# Designing a minibinder for a Bordetella DUF2917 protein

The target is a DUF2917 domain-containing protein from Bordetella genomosp. 13, possibly one domain of it: MSFSLPPGAAVKLRRAVGVRILCRTGTLWVSEYRRAEDLVLQAGQCAQVGSDSAIVLSGLPSAEVEIQQPESRP

The starting minibinder has 81 residues: SSLEIVLEEALEIILEQLKKKGSPDKKEYEKIVKSFNKLKKIMEKNGVSAEEARKALQAKAAAFLGILPEDDDNFMFIELQ

Computed backbone of the complex, before any changes:
């Protein structure tokens, strides 16, 4: 699943443990719910979600994002 | 005002709200400050405007404090099974 985050937009993911988040273009800011630590992904970098906590994705200032679910198959 | 001022003001607001709910310990405070300094450098490098930064910081505050901004129209809600 892919989508764009224009400036000022944010996406909230829930129950995303095991999901992989890839920054395709731009710069992606990844924040975990109630966590002070966050990640910043540059284009081509990815991270895997390790908790059930909600995650907020924002662009800095924008990004194109790909979300890969571990059980998603055609 | 500069991007730095917006970021510092947002940090102060978040820390003020945390004190009302229960003061963060020294480790948590340091993590919050370090996170904001990292974001400041990235936003300056990428040419993020003060208005763009304010919106991104609203999303961060909502995530960290466990609340949503009053205006939810800027959130795309995706629930994964």
């Amino acid at each position: 699943m892919s989508f764009s985050l224009p400036p000022g937009a944010a996406v909230k993911l829930r129950r995303a443990v095991g999901v992989r988040i890839l920054c395709r273009t731009g710069t992606l800011w990844v924040s975990e719910y109630r966590r002070a630590e966050d990640l910043v992904l540059q284009a081509g970098q990815c991270a895997q979600v390790g908790s059930d906590s909600a995650i907020v994705l924002s662009g800095l200032p924008s990004a194109e994002v790909e979300i890969q679910q571990p059980e998603s198959r055609p | 005002s500069s991007l730095e001022i917006v970021l510092e003001e947002a940090l102060e607001i978040i820390l003020e709200q945390l004190k009302k709910k229960g003061s963060p310990d020294k480790k948590e405070y340091e993590k919050i400050v370090k996170s904001f300094n990292k974001l400041k450098k990235i936003m300056e490098k990428n040419g993020v405007s003060a208005e763009e930064a304010r919106k991104a910081l609203q999303a961060k505050a909502a995530a960290f404090l466990g609340i949503l901004p009053e205006d939810d129209d800027n959130f795309m809600f995706i629930e994964l099974q």

The site has two parts. Binder helices 2 and 3 cover the sheet around target Trp29 and its neighbouring loops, while a short C-terminal binder strand pairs with target Ala10, Lys12 and Arg14.

All structures here, and all judgments of whether a replacement helps, harms or preserves binding, are computed rather than measured. Each design is made from the current lead, initially the starting sequence. Residues belong to the binder unless marked as the target's.

## The helical face

What does I32Q/N46Y/F64E do to the starting design?

Prediction: Binding becomes less likely, and the starting design stays. The model cannot place the variant reliably, so its contacts are unknown. Originally, Ile32 only grazes the target, Asn46 hydrogen-bonds to target Thr27 and the target Leu60 backbone, and Phe64 lies against target Arg34 through Ala36. Tyrosine may fit Asn46's site poorly, and glutamate may suit a packing position badly.

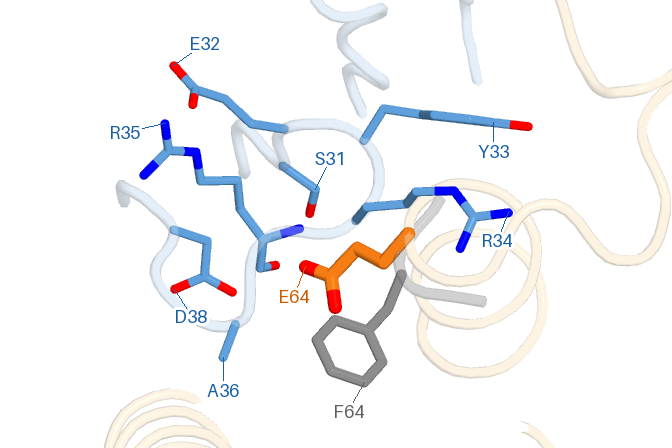
F64E overlaid on the earlier pose near target Arg34, Arg35 and Ala36, with the old side chain gray, the new orange and target residues blue. Each close-up shows one of several predicted models, with close polar atoms joined by dashes; the text follows the consensus of the predictions, so the two can differ.

How does K60H/F64L fare in helix 3?

Prediction: By the model, this design is more likely to bind, and it becomes the current lead. Lys60 makes a salt bridge with target Asp38; His60 instead hydrogen-bonds to target Ser31 and Ser58 while staying against target Trp29. Leu64 trades phenylalanine's loop contacts for target Ser31, Tyr33 and Val56. A compact polar ring beside an aliphatic side chain plausibly suits this mixture of hydroxyls and nonpolar groups, though neither replacement is tested alone.

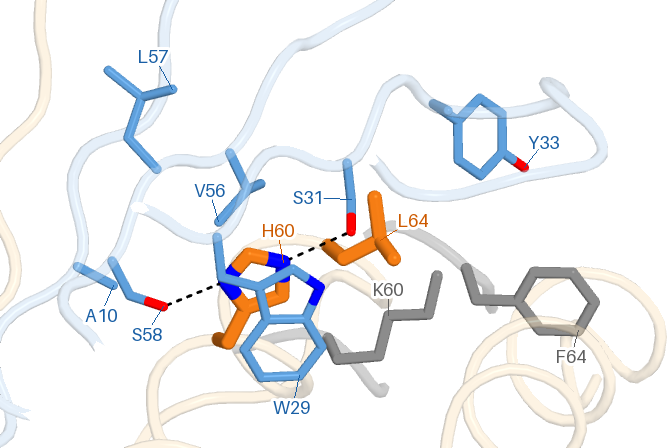
K60H/F64L beside target Trp29, Ser31, Tyr33, Val56 and Ser58.

What follows from L39I/N46E in helix 2?

Prediction: The model finds binding less likely, so neither replacement is kept. Ile39 retains leucine's contact with target Trp29 and adds target Leu60. Glu46, however, loses both of asparagine's hydrogen bonds and only skims the surface. That is the likelier cost, since a carboxylate cannot donate hydrogen bonds as an amide does.

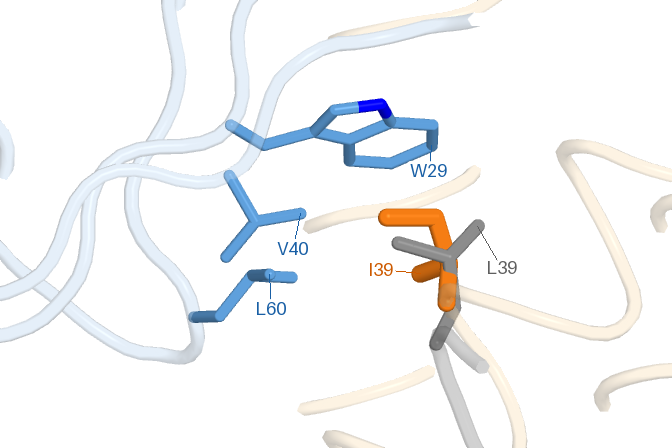
L39I beside target Trp29, Val40 and Leu60.

How does N46H/A63W compare with the current lead?

Prediction: It is far less likely to bind, by the model, and is dropped. No dependable pose emerges. In the current lead, Ala63 rests on target Val56 and its backbone bonds to target Lys12. Tryptophan may be too bulky there, while His46 may not reproduce asparagine's bonds.

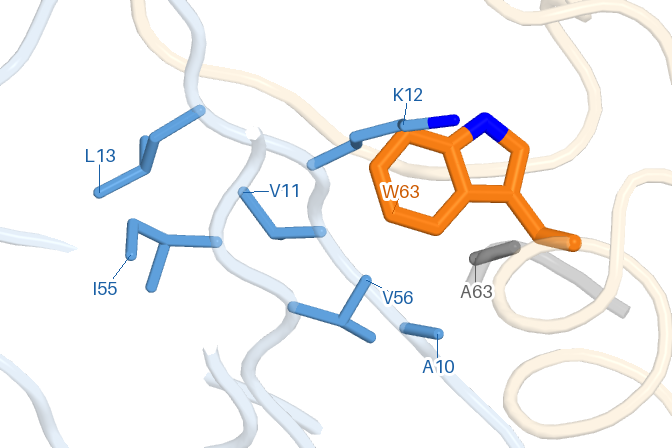
A63W overlaid on the earlier pose near target Lys12 and Val56.

## The helices and their flanks

What is the effect of D25E/E52R/I78V?

Prediction: The modelled likelihood of binding falls steeply, and the current lead stands. Beforehand, Asp25 hydrogen-bonds to target Tyr33, Glu52 touches target Pro61, and Ile78 sits among target Phe3, Val11 and Leu13. The replacements lengthen the first side chain, reverse the second's charge and shorten the third. Without a trustworthy pose, the cause remains open.

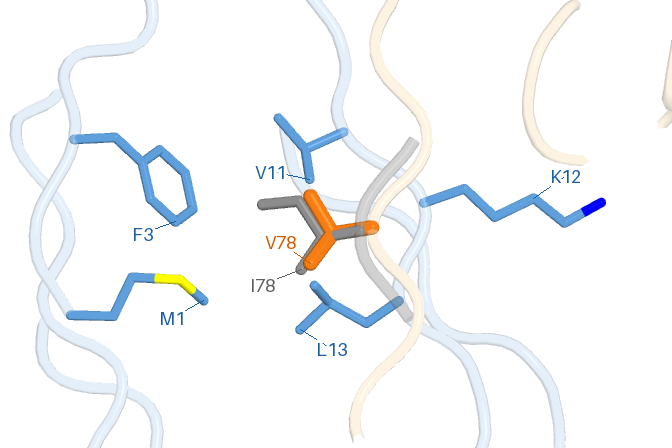
I78V beside target Phe3, Val11 and Leu13.

What happens with I42V/A63L?

Prediction: Binding is about as likely as before in the model, so the current lead stays. Val42 still meets target Val40. Leu63 reaches beyond target Val56 to neighbours including target Ser31, Tyr33 and Ile55, but loses the backbone bond to target Lys12. Gains and losses may cancel.

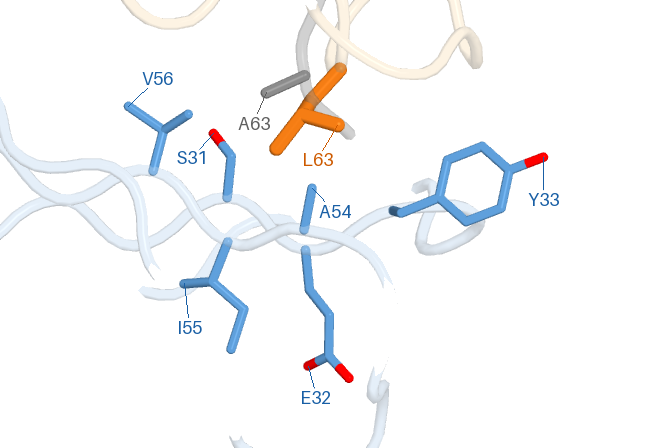
A63L near target Ser31, Tyr33 and Val56, with the old binder overlaid on the new pose.

Does D25H/K31N/A59Y alter the outlook?

Prediction: The model sees little change in the likelihood of binding, and nothing is carried forward. His25 loses hold of target Tyr33, and Asn31 gives up lysine's loop contacts, including a salt bridge with target Asp38. Tyr59 leans on target Ala10, which alanine only brushes. Either the lost contacts matter little or the new packing compensates.

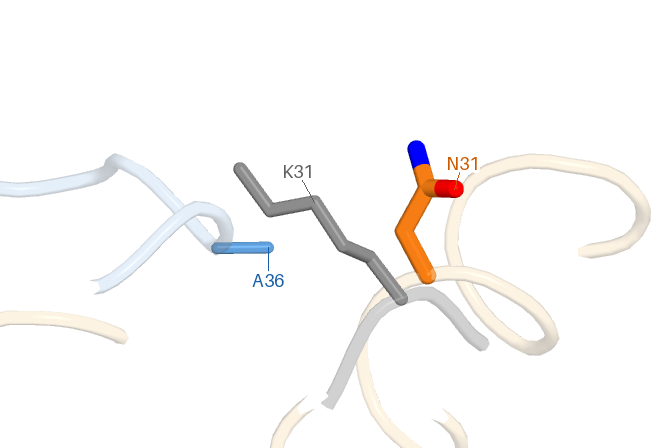
K31N near target Ala36, with the old binder overlaid on the new pose.

Where does E28P/L39S/E52Q leave the design?

Prediction: It is less likely to bind, according to the model, and is set aside. Pro28 loses glutamate's contacts with target Tyr33 and Arg34, and position 52 shifts from target Pro61 to target Pro7. Ser39 still touches target Trp29 but offers less nonpolar surface than leucine. That, or proline disturbing helix 2, could explain the decline.

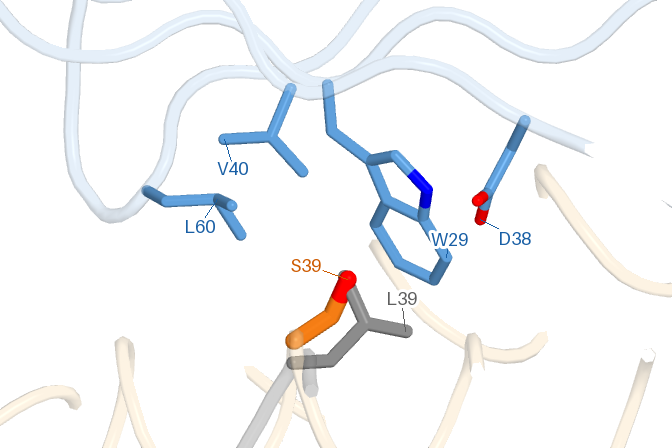
L39S beside target Trp29, Val40 and Leu60.

## The paired strands and the patch around target Trp29

What comes of K31N/I78W/L80R?

Prediction: The model rates binding less likely, leaving the current lead in place. Asn31 keeps only target Ala36 among lysine's partners. The strand pairing survives, but Trp78 leaves target Val11 and extends to target Ala16 and Val19, previously covered by Leu80. Arg80 bonds to the backbone of target Arg15 and Val17 instead. Two aliphatic side chains may fill this nonpolar stretch better than one large ring.

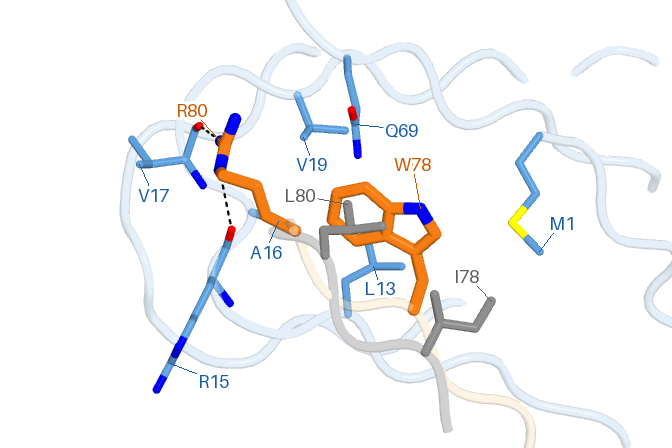
I78W/L80R beside target Leu13, Arg15, Ala16 and Val19.

How does L39I/A56T/L65Y turn out?

Prediction: Binding is more likely by the model, and all three replacements enter the current lead. Ile39 adds target Leu60 to its contact with target Trp29. Where Ala56 hardly reaches the target, Thr56 hydrogen-bonds to the target Gly8 backbone and meets target Trp29, a plausible use of its hydroxyl and methyl groups. Position 65 goes from no steady contact to grazing target Tyr33. The individual contributions are unresolved.

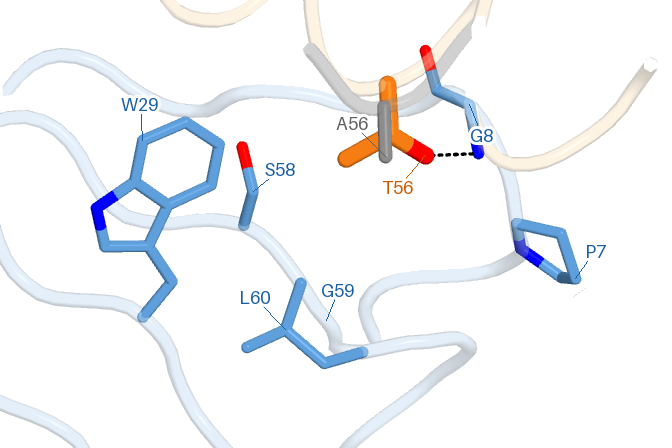
A56T beside target Gly8 and Trp29.

What does K31W/T56L/E79Y change?

Prediction: The computed likelihood of binding stays roughly level, and the current lead is retained. Trp31 lies along target Arg34 through Ala36, without lysine's hydrogen bond. Leu56 exchanges threonine's contacts for target Pro7 and Pro61, and Tyr79 rests on target Arg14, which glutamate only skims. Added packing may offset the lost bonds.

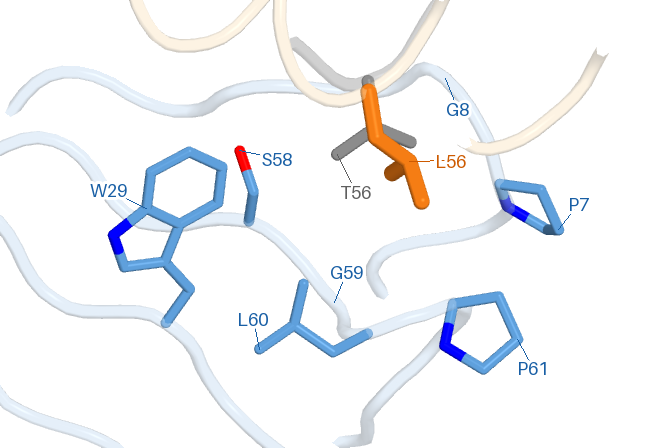
T56L beside target Pro7, Gly8, Trp29 and Pro61.

How does M76A/F77I/L80K fare at the C-terminus?

Prediction: By the model, it is about equally likely to bind, and is not adopted. Ala76 loses methionine's contact with target Val11, position 77 moves from target Lys12 to target Arg14, and Lys80 leaves target Ala16 and Val19 for target Gln69. The backbone pairing persists, which may explain the tolerance.

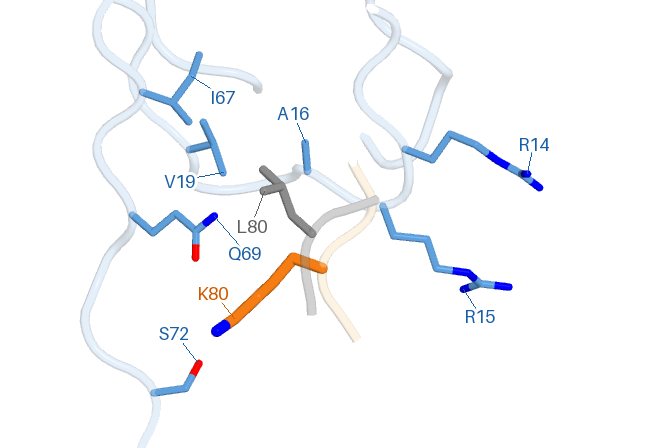
L80K beside target Ala16, Val19 and Gln69.

What results from I42D/T56R/H60M?

Prediction: The model makes binding far less likely, and the design is discarded. Its pose is too uncertain to read. Aspartate puts a charge where Ile42 covers target Val40 and Leu60, arginine is much larger than Thr56, and methionine cannot reproduce His60's bonds to the target serines. Any of these could contribute.

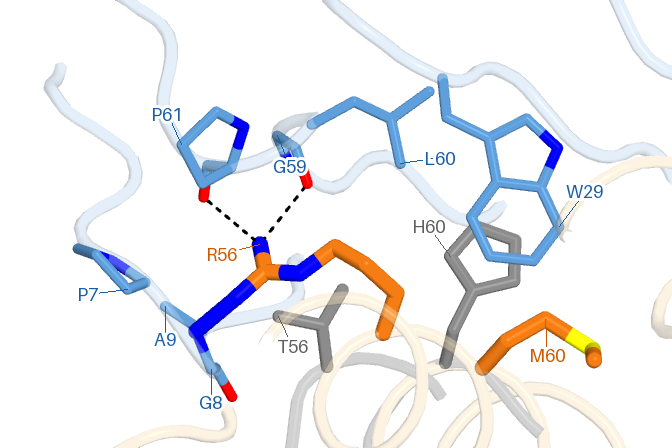
T56R/H60M with target Gly8, Trp29 and Leu60.

## The C-terminal strand and neighbouring helices

What happens with K31A/I39L/M76L?

Prediction: This design is less likely to bind in the model, so the current lead holds. Ala31 loses lysine's bond to the target Arg35 backbone, while Leu39 keeps isoleucine's partners. Leu76 still pairs with target Ala10 but loses the backbone bond to target Lys12 and contact with target Val11. Frayed pairing may contribute, as may helix 2's lost polar contacts with target Glu37 and Asp38.

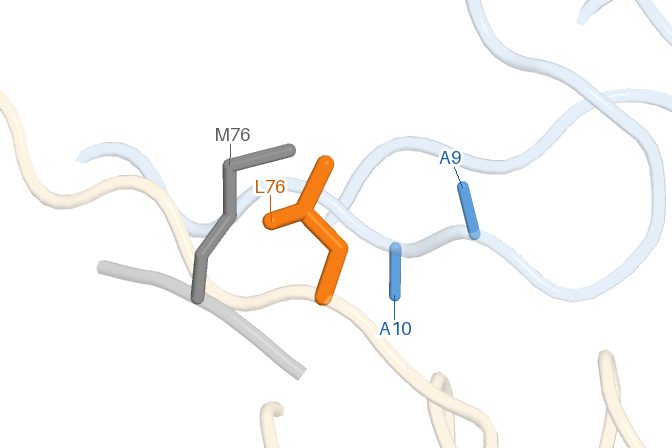
M76L near target Ala9 and Ala10, with the old binder overlaid on the new pose.

How does M76A/F77I/L80M compare?

Prediction: The model judges it more likely to bind, and it becomes the current lead. Ala76 preserves the backbone pairing, and Ile77 touches target Arg14 as well as target Lys12. Met80 keeps leucine's contacts and adds target Met1, Arg15, Ile67 and Gln69. Only position 80 distinguishes this design from M76A/F77I/L80K, so methionine is favored over lysine here, probably because its flexible, uncharged chain suits the largely nonpolar pocket.

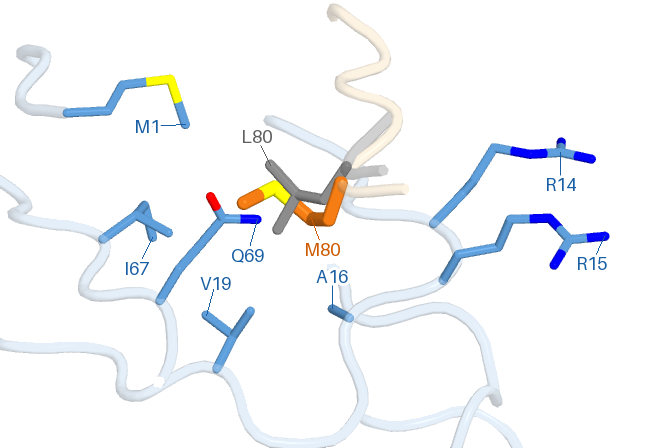
L80M beside target Met1, Ala16, Val19, Ile67 and Gln69.

What is the effect of H60F/L64Q/I78V?

Prediction: Modelled binding is about as likely as before, and the current lead remains. Phe60 stays against target Trp29 but lacks histidine's hydrogen bonds. Gln64 adds bonds to target Ser31 while retaining target Tyr33 and Val56, perhaps compensating. Val78 keeps the strand pairing but no longer reaches target Phe3 or Val11.

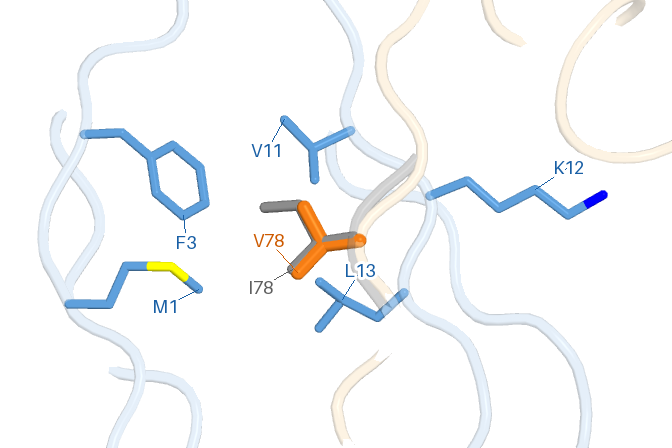
I78V beside target Met1, Phe3, Val11 and Leu13.

What follows from I42S/T56L/A63W?

Prediction: Binding is much less likely by the model, and none of the three is kept. Ser42 nearly loses target Val40 and Leu60, and Leu56 lacks the bond to target Gly8. Trp63 moves from target Lys12 and Val56 to target Ser31 and Arg34, while Leu64 loses target Tyr33 and Val56. Since Leu56 is tolerated in an earlier design, suspicion falls more on positions 42 and 63.

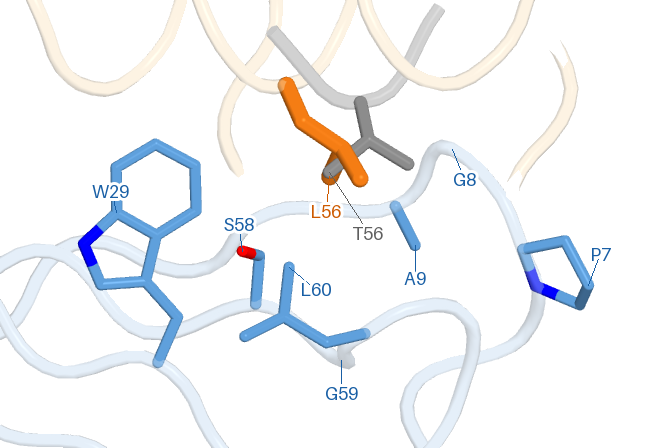
T56L beside target Gly8 and Trp29.

How does E52W/E79D fare?

Prediction: The model finds it far less likely to bind, so the current lead is unchanged. Trp52 touches target Pro7, as glutamate does. Asp79 loses Glu79's packing and moves its salt bridge from target Arg14 to target Arg15. Elsewhere, Asn46 loses its bond to target Thr27, and Ile78 loses target Phe3. These modest shifts do not fully explain so large a drop.

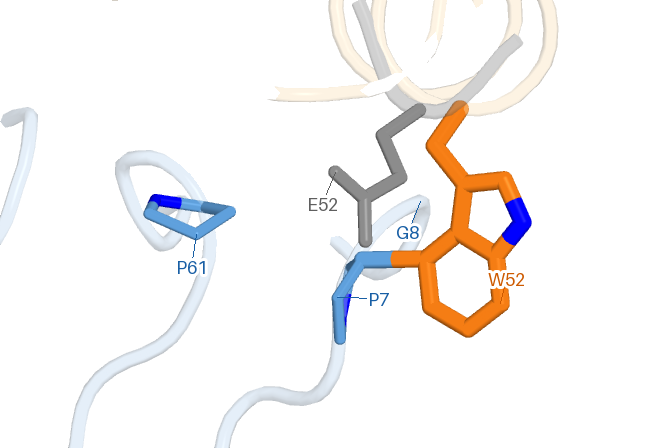
E52W beside target Pro7, Gly8 and Pro61.

## The whole interface

The best design overall carries L39I/A56T/K60H/F64L/L65Y/M76A/F77I/L80M. By the model, it is far more likely to bind than the starting design, and its interface is confidently predicted.

Its sequence is: SSLEIVLEEALEIILEQLKKKGSPDKKEYEKIVKSFNKIKKIMEKNGVSAEEARKTLQAHAAALYGILPEDDDNFAIIEMQ

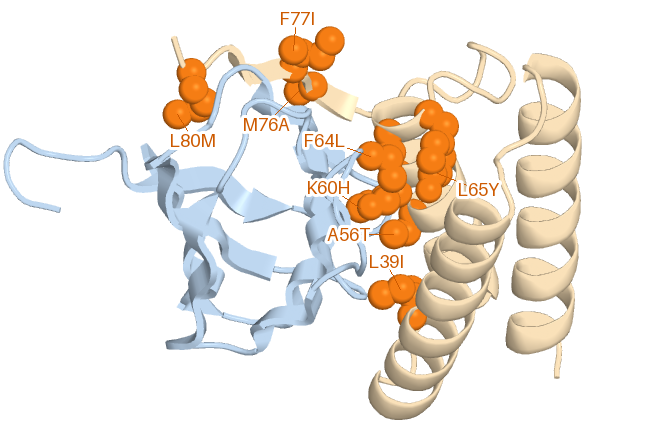
The final complex, with the target pale blue, the binder pale orange and side chains that differ from the start as orange spheres.

On the helical face, the predictions favor nonpolar cover for target Trp29, Val40 and Leu60, supplied by Ile39, Ile42, Met43 and Leu57. Around this sit compact hydrogen-bonding side chains: Asn46 for target Thr27, Thr56 for target Gly8, and His60 for target Ser31 and Ser58, with Leu64 packed alongside. Phe60 with Gln64 appears to be an alternative.

Along the target's strand edge, they favor intact backbone pairing from positions 74, 76, 78 and 80. Alanine suffices at 76, a branched aliphatic side chain suits 78, and methionine does best among the residues tried at 80.

Designs are predicted to fare worse when they replace Asn46 or Glu52, make position 39 or 42 polar, or put tryptophan at 63 or 78. Each of those changes comes bundled with others, so the case for avoiding any one of them is an inference.